Antibody variants against a SnoaL-like domain-containing protein

The target is a bacterial SnoaL-like domain-containing protein: MPPEDIVAGQLAAYNRRDLEQFLSYYADPVRLCSFPSGEELADLSGPAFRPRYQALFESSPNLRATVSSRITLGDIVIDEELVTGFMGDRTIQAVAIYQVGPDKIERVWFVDRGLAARDQRREEQQ

The starting antibody Fv, with VH and VL each numbered sequentially: VH: QVQLVQSGAEVKKPGASVKVSCKASGYNFLAHFINWMRQAPGQGLEWMGWILPLFEFTKYADKFQGRVTFTLDTSISTAYMELSRLRSDDTAVYYCARDDNDSQAFDYWGQGTLVTVSS VL: DVVMTQSPLSLPVTLGQPASISCRSSQSVLNDKGNNYLHWYLQKPGQSPQLLIYKASNRASGVPDRFSGSGSGTDFTLKISRVEAEDVGVYYCMQSLHEPYTFGQGTKLEIK

Co-folded model of the target and the binder:
């Protein structure tokens, strides 16, 4: 199955708030990390993955993610997402980087614009 | 009961950094955004940004982008705001507040932390 | 940025009389589902702000029913039907539909 079809499948499950179908697209364990630091998000990875997305889906009955931009190269898919209905009626912009194995997503990076921007500015000022 | 308790007052020199803590209790820390505001002496309120503990996503107001960082320690239900390259006009009371998910209003506020920046 | 303009900025009121505070936004704060992301806070002297009204017209928990909010889109009003001594402080409107979130300048309510 092409990597982008696996990522599209989990997005469709996300938009239905179908936790079991959503989890079925992910390796067990899956690693979620921040980008560019690469630090693992222990509070989202491995055994934390299910309860965190369960909490999100239960708190967000109108949750909907749409992809404004997608880049695919080999096993990497990069989505610029606009998420509406997030924990009420909030709208979140996110960039997610997926590393996709043969059948399942094995690793995700969420772009941390605050940390990346802070690190870049500090380097430019040194 | 929902409570946000902030760290104590700080006195800093220009060019330094400050890190203010905000310890939450009485609710699911992961499930609510934390917003940071400041209020210069005798002035109104200014929003600095938010952090979502669930995914550690952040948004910074453009004015503070590059000088402010929001972080967490979820094991102790604590949010942090660090402001760097302090100037005298950063003298203010800094507040954390819990974001209500449905209304996006700030339903609980910390007691405030006075940061004084002077030479 | 969405500019929130309060009037008046200073509001001396006789105890027991009504008070009214206006807030106007430079852009609509009404979302596509019909919700106004406009909130009112009171900062009593020496205290943190406290939520009074959320989404234009809903009283927060523990807020007396003499406080009411109204309006939609760009024009909003906070009313106090009978001002009490404990109502002294600075009132702020805030919008949370558009980032950055923005506050009005504040209205200082005092007993004259």
């Amino acid at each position: 199955m092409p990597p982008e079809d696996i990522v599209a499948g989990q997005l469709a499950a996300y938009n239905r708030r179908d936790l079991e179908q959503f989890l079925s697209y992910y390796a067990d364990p899956v690693r979620l990390c921040s980008f560019p630091s690469g630090e693992e998000l222990a509070d989202l990875s491995g055994p934390a993955f299910r309860p965190r997305y369960q909490a999100l889906f239960e708190s967000s009955p109108n949750l909907r993610a749409t992809v404004s931009s997608r880049i695919t190269l080999g096993d990497i898919v990069i989505d610029e997402e606009l998420v509406t209905g997030f924990m009420g009626d909030r709208t979140i912009q996110a960039v997610a980087i997926y590393q996709v194995g043969p059948d399942k997503i094995e690793r995700v990076w969420f772009v941390d614009r605050g940390l990346a921007a802070r690190d870049q500015r500090r380097e430019e000022q040194q | 009961q929902v409570q946000l308790v902030q760290s104590g007052a700080e006195v800093k020199k220009p060019g330094a950094s400050v890190k203010v803590s905000c310890k939450a209790s009485g609710y699911n820390f992961l499930a609510h955004f934390i917003n940071w505001m400041r209020q210069a002496p005798g002035q109104g309120l200014e929003w600095m940004g938010w952090i979502l503990p669930l995914f550690e996503f952040t948004k910074y107001a453009d004015k503070f982008q590059g000088r402010v960082t929001f972080t967490l320690d979820t094991s102790i239900s604590t949010a942090y705001m660090e402001l760097s390259r302090l100037r005298s006009d950063d003298t203010a009371v800094y507040y954390c507040a819990r974001d209500d998910n449905d209304s996006q209003a700030f339903d609980y506020w910390g007691q405030g932390t006075l940061v004084t920046v002077s030479s | 940025d969405v500019v929130m303009t309060q009037s008046p900025l200073s509001l001396p009121v006789t105890l027991g009389q009504p008070a009214s505070i206006s807030c106007r936004s430079s852009q609509s704060v009404l979302n596509d589902k019909g919700n106004n992301y406009l909130h009112w806070y009171l900062q009593k002297p020496g205290q943190s702000p406290q939520l009074l009204i959320y989404k234009a017209s809903n009283r927060a928990s523990g807020v007396p029913d003499r406080f009411s909010g109204s309006g939609s889109g760009t024009d909003f009003t906070l009313k106090i039907s009978r001002v009490e001594a404990e109502d002294v402080g600075v009132y702020y409107c805030m919008q949370s539909l558009h980032e950055p979130y923005t506050f009005g300048q504040g209205t200082k309510l005092e007993i004259k």

All structures and binding outcomes here are computed predictions, not measurements.

1. I need a binder at least as good as the parent, the best design so far. Does a variant with VH Phe33 to Ile, VH Phe55 to Tyr and VL Asn35 to Asp clear that bar? Result: No, it is predicted to fall short. VH Ile33 still touches target Arg90 but loses Phe86 and Met87. VH Tyr55 keeps target Phe86 while trading Leu44, Tyr53 and Leu56 for Phe110. VL Asp35 gives up a hydrogen bond to target Asp89, which its negative charge may repel. Any of these losses could contribute.

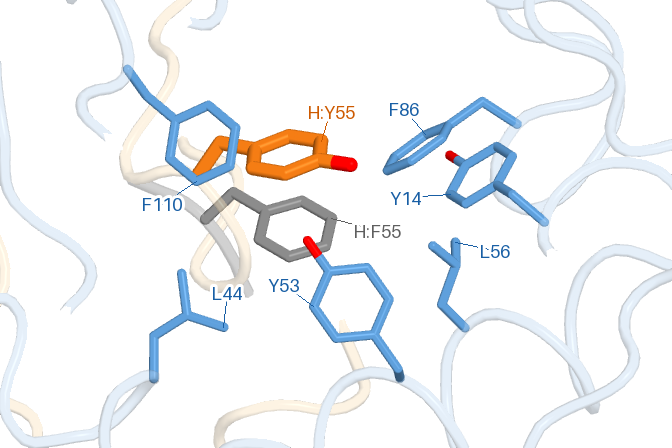
VH Phe55 to Tyr near target Leu44, Phe86 and Phe110, with the old side chain gray, the new one orange and target residues blue. Throughout, dashed lines are the polar contacts of just the one model drawn; the discussion ignores those that don't recur across predictions.

2. I only have budget for variants that improve binding. Does VH Phe57 to Ser with VH Asn101 to Asp qualify? Result: It doesn't; predicted binding drops sharply. In the parent, VH Phe57 lies against target Ile92, Ala94 and Phe110, and VH Asn101 against target Met87. The variant cannot be placed reliably, so its contacts are unknown. Stripping a ring from a hydrophobic patch and putting a charge beside methionine are both plausible costs.

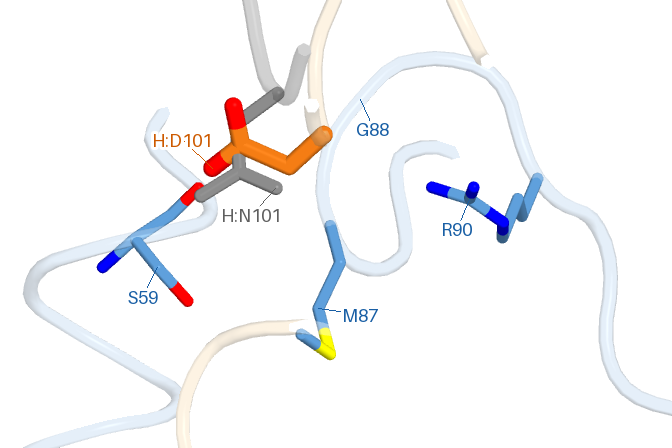
VH Asn101 to Asp, with target Ser59, Met87, Gly88 and Arg90.

3. Is VH Asp102 to Glu something I'd regret ordering? Result: Not really; predicted binding is essentially unchanged. This CDR-H3 aspartate only grazes target Met87 and Gly88, and the longer glutamate finds no lasting partner, so little seems to be at stake. The parent stays.

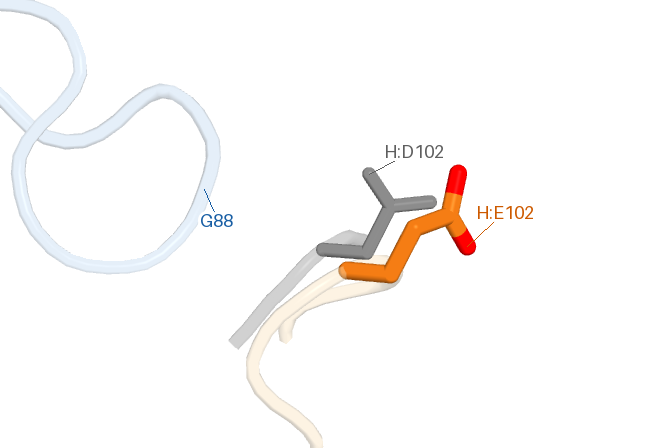
VH Asp102 to Glu, with target Gly88.

4. Is a variant with VH Leu30 to Phe, Asp102 to Lys and Phe106 to Leu worse at binding than the parent? Result: No, it is predicted to be about equivalent. VH Phe30 rests against target Arg52 as leucine does, VH Lys102 merely brushes target Gly88, and neither residue at VH 106 engages the target. VH Phe33 loses touch with target Phe86, at no evident net cost. None of these mutations is kept.

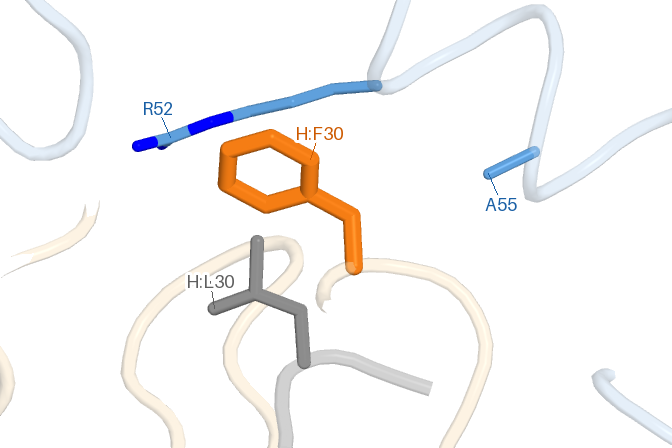
VH Leu30 to Phe, with target Arg52 and Ala55.

5. Does VH Leu30 to Val with VH Asn101 to Arg damage binding? Result: It doesn't; modelled binding holds steady. The smaller VH Val30 still reaches target Arg52. VH Arg101 keeps target Met87 and adds Ser59, while VL Asn35 loses its hydrogen bond to target Asp89. These changes may cancel, or each may matter little. The parent stays.

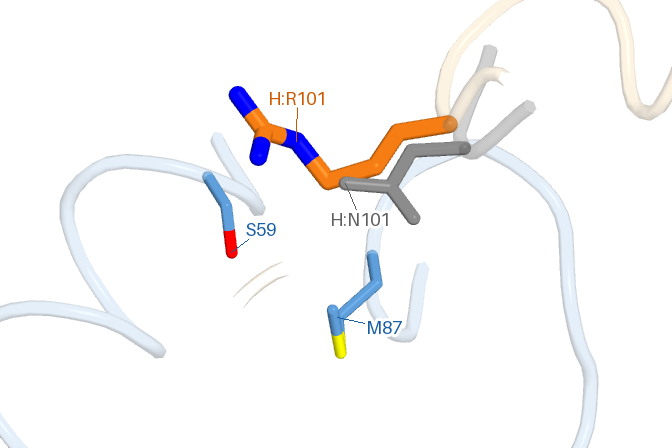
VH Asn101 to Arg, with target Ser59 and Met87.

6. Does VH Asn101 to Ile give me a binder at least as good as the parent? Result: Yes, it is predicted to match it. Isoleucine sits against target Met87 as asparagine does, and the antibody shifts, with VH Phe57 now meeting target Phe86. Extra hydrophobicity at VH 101 apparently brings no net benefit, and the mutation is not kept.

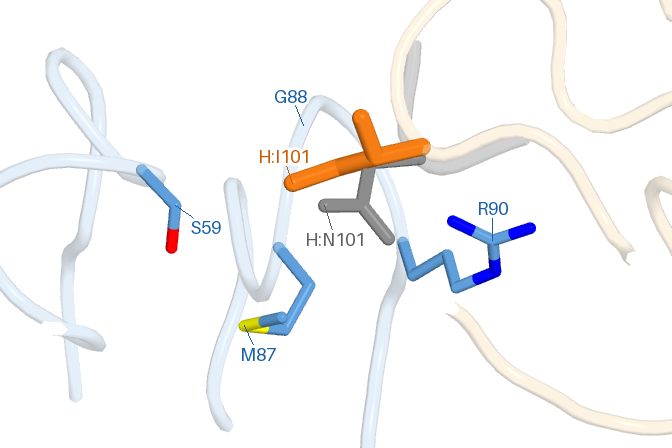
VH Asn101 to Ile, with target Ser59, Met87, Gly88 and Arg90.

7. My budget covers only improvements. Does VH Asp99 to Glu with VH Gln104 to Arg qualify? Result: It qualifies; predicted binding goes up. In CDR-H3, Glu99 preserves the salt bridge to target Arg90. VH Arg104 adds one to target Asp89, although it also lies against the like-charged Arg90. The pose shifts, bringing VH Leu30 and Leu54 onto target Ala55, while VH Phe33 loses target Phe86 and VL Asn35 its hydrogen bond to target Asp89. The new charge pair plausibly helps, but neither mutation is tested alone. This variant becomes the parent.

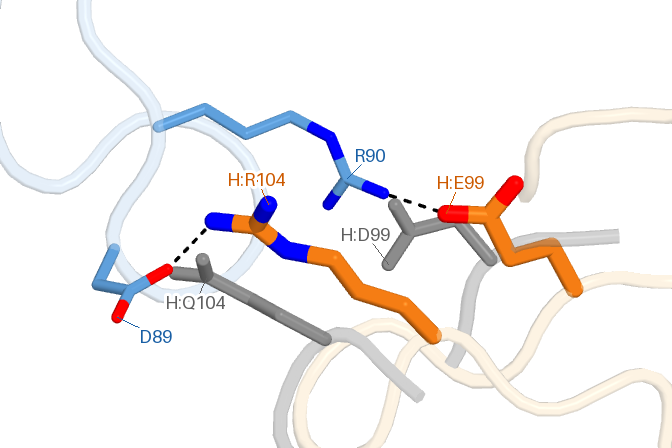
VH Gln104 to Arg and Asp99 to Glu, with target Asp89 and Arg90.

8. Would I regret ordering VH Leu54 to Glu with VH Glu56 to Tyr? Result: Probably; predicted binding gets much worse. In the parent's CDR-H2, Leu54 nestles among target Arg52, Ala55, Leu56 and Phe86, with a backbone hydrogen bond to Arg52, while VH Glu56 sits near the like-charged target Asp43. No dependable bound structure emerges for the variant. Burying a carboxylate in leucine's largely nonpolar site is a likely cause, though the tyrosine may contribute.

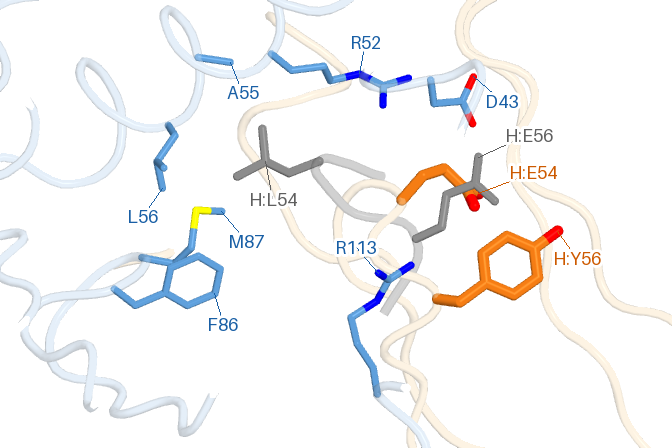
VH Leu54 to Glu and Glu56 to Tyr laid onto the parent's pose, with target Asp43, Arg52, Leu56 and Phe86.

9. Is the VL Asn31 to Ser variant worse at binding than the parent? Result: No, it is predicted to be better. In CDR-L1, Asn31 hydrogen-bonds to target Asp89, whereas the shorter serine makes no persistent target contact. The contacts do not explain the gain. VL Ser31 is carried forward.

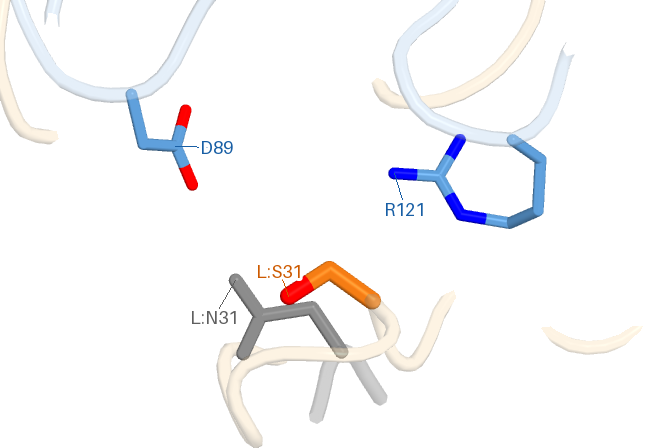
VL Asn31 to Ser, with target Asp89 and Arg121.

10. Does VH Asn28 to Phe with VH Lys59 to Tyr damage binding? Result: It does; computed binding suffers. VH Phe28 settles on target Ala55, which asparagine only skims. VH Tyr59 replaces a positive charge near target Arg118 with a hydrogen bond to Arg121. Elsewhere, VH Phe55 gains target Leu56, and VL Glu99 forms a salt bridge with target Arg90. These changes look favorable and leave the decline unexplained.

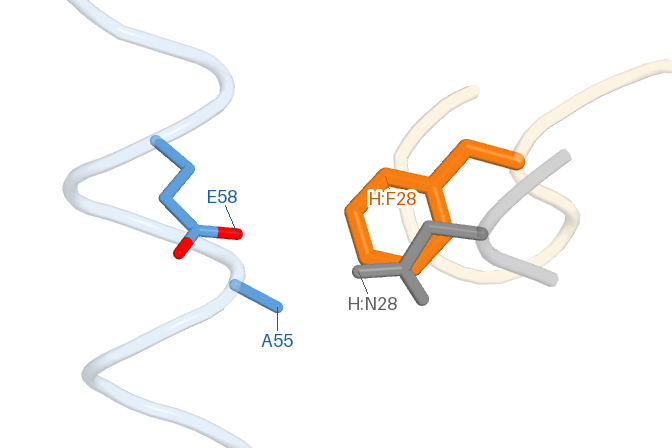
VH Asn28 to Phe, with target Ala55 and Glu58.

11. I need to at least match the parent. Does VH Leu54 to Arg with VH Phe55 to Tyr clear that bar? Result: No, it is predicted to fall far short. The parent's VH Leu54 spans the target's Arg52 to Leu56 helical stretch and Phe86, while VH Phe55 covers target Leu44 and Phe86. The variant's placement is too uncertain to give contacts. Together with variants 1 and 8, it suggests that this patch tolerates polar groups poorly, although none isolates a mutation.

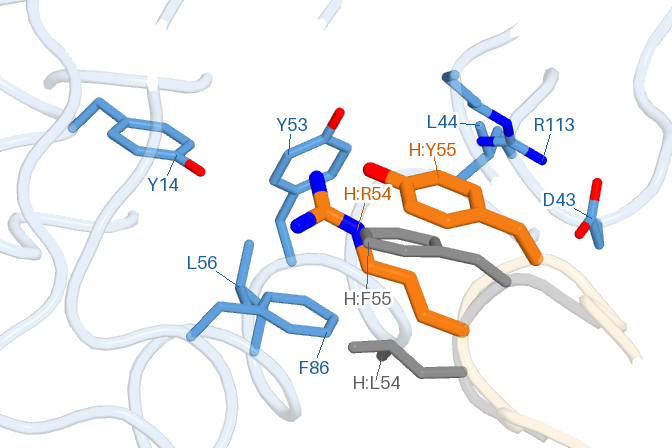
VH Leu54 to Arg and Phe55 to Tyr laid onto the parent's pose, with target Leu44, Tyr53, Leu56 and Phe86.

12. If I can pay only for better binding, does VH Leu30 to Asp qualify? Result: It doesn't; expected binding goes down. This CDR-H1 leucine leans on target Arg52 and Ala55, and aspartate exchanges that packing for a salt bridge to Arg52. Target Arg90 also loses a hydrogen bond with VL Tyr101 and gains a backbone one with VH Asn101. Since variants carrying Phe or Val at VH 30 hold level, nonpolar packing seems worth more here than a charge pair, which must shed water to form.

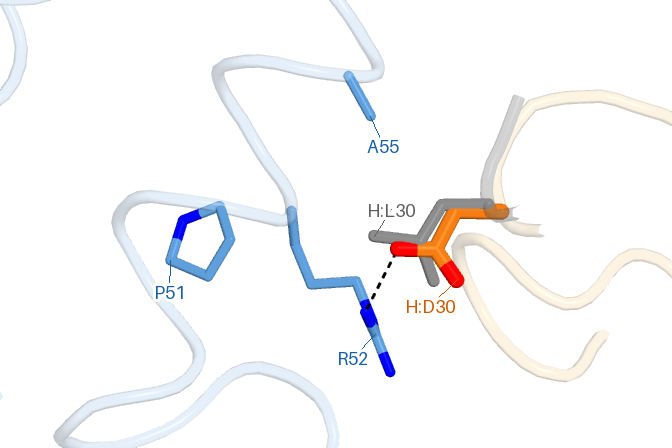
VH Leu30 to Asp, with target Pro51, Arg52 and Ala55.

13. Is the combination of VH Glu56 to His, Glu99 to Trp and Asn101 to Phe an order I'd regret? Result: Probably; modelled binding is far worse. In the parent, VH Glu56 touches target Asp43, VH Glu99 pairs with target Arg90, and VH Asn101 meets target Met87. The variant has no trustworthy pose. Tryptophan cannot supply the salt bridge, and the bulky rings may crowd CDR-H3, but the mutations' effects cannot be separated.

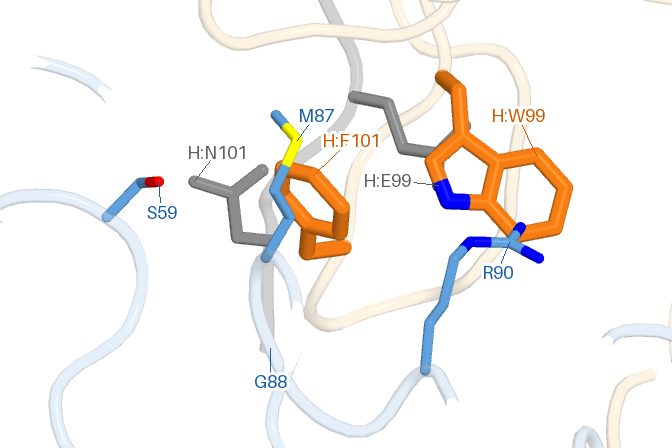
VH Asn101 to Phe and Glu99 to Trp, with target Ser59, Met87, Gly88 and Arg90.

14. Does the VH Leu54 to Met variant bind worse than the parent? Result: No, the prediction is roughly equivalent. Methionine retains the backbone hydrogen bond to target Arg52 and the packing against Arg52, Ala55 and Leu56, exchanging Phe86 for Met87. VH Phe55 also picks up target Leu56. Another nonpolar side chain of similar size apparently serves as well, and the parent keeps leucine.

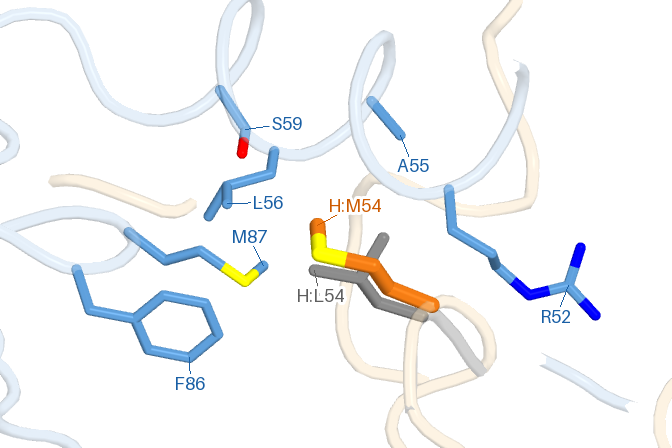
VH Leu54 to Met, with target Arg52, Ala55, Leu56, Phe86 and Met87.

15. Do VH Glu56 to Asn, Phe57 to Trp and Thr58 to Ile together damage binding? Result: They don't; predicted binding improves. VH Phe57 in this parent contacts only target Gly114, whereas the larger tryptophan lies across the target's strand residues Phe86 and Ile92. VH Asn56 removes a negative charge near target Asp43 and scarcely touches it. VH Ile58 drops a faint contact with target Arg118, and VL Tyr101 loses its hydrogen bond to target Arg90. Better hydrophobic cover and less repulsion may both help. All three mutations are kept.

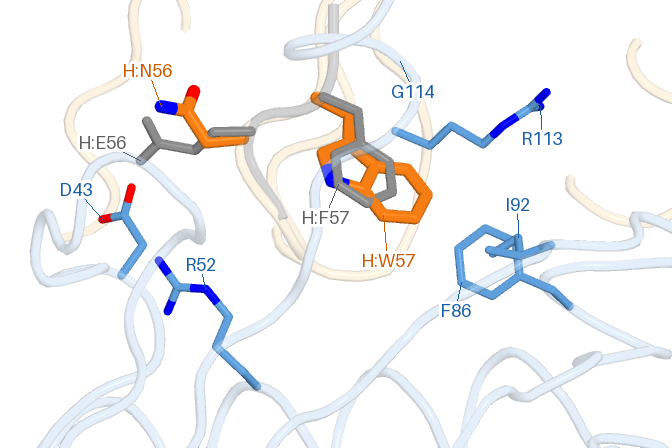
VH Phe57 to Trp and Glu56 to Asn, with target Asp43, Phe86, Ile92 and Gly114.

Variant 15 is the best overall and is predicted to bind far better than the start. It carries VH Asn56, Trp57, Ile58, Glu99 and Arg104, with VL Ser31: VH: QVQLVQSGAEVKKPGASVKVSCKASGYNFLAHFINWMRQAPGQGLEWMGWILPLFNWIKYADKFQGRVTFTLDTSISTAYMELSRLRSDDTAVYYCAREDNDSRAFDYWGQGTLVTVSS VL: DVVMTQSPLSLPVTLGQPASISCRSSQSVLSDKGNNYLHWYLQKPGQSPQLLIYKASNRASGVPDRFSGSGSGTDFTLKISRVEAEDVGVYYCMQSLHEPYTFGQGTKLEIK

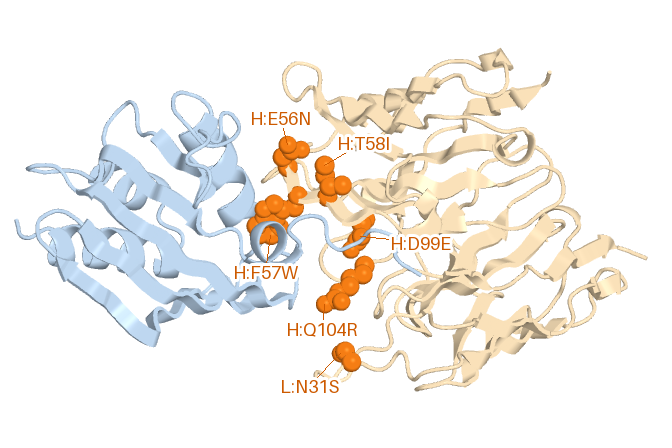
The final complex, with the target pale blue, the binder pale orange and side chains that differ from the start as orange spheres.

Against this target, the predictions favor nonpolar cover for the helix bearing Arg52, Ala55 and Leu56 and for the patch formed by Leu44, Phe86, Met87 and Ile92. That means a hydrophobic residue at VH 30, leucine or methionine at VH 54, and aromatic rings at VH 33, 55 and 57, alongside the unvaried VH Leu52. A neutral VH 56 may suit the neighboring target Asp43.

They also favor complementary charges: an acid at VH 99 for target Arg90, and arginine at VH 104 for target Asp89, which VL Lys33 and Tyr37 also contact. Serine is preferred to asparagine at VL 31. VH 102 tolerates either charge, and VH 101 accepts Asn, Ile or Arg.

The predictions disfavor aspartate at VH 30. From combined mutations only, they also caution against charge at VH 54, tyrosine at VH 55, losing the rings at VH 33 or 57, tryptophan at VH 99, and Asp or Phe at VH 101. Extra contacts alone do not guarantee better predicted binding.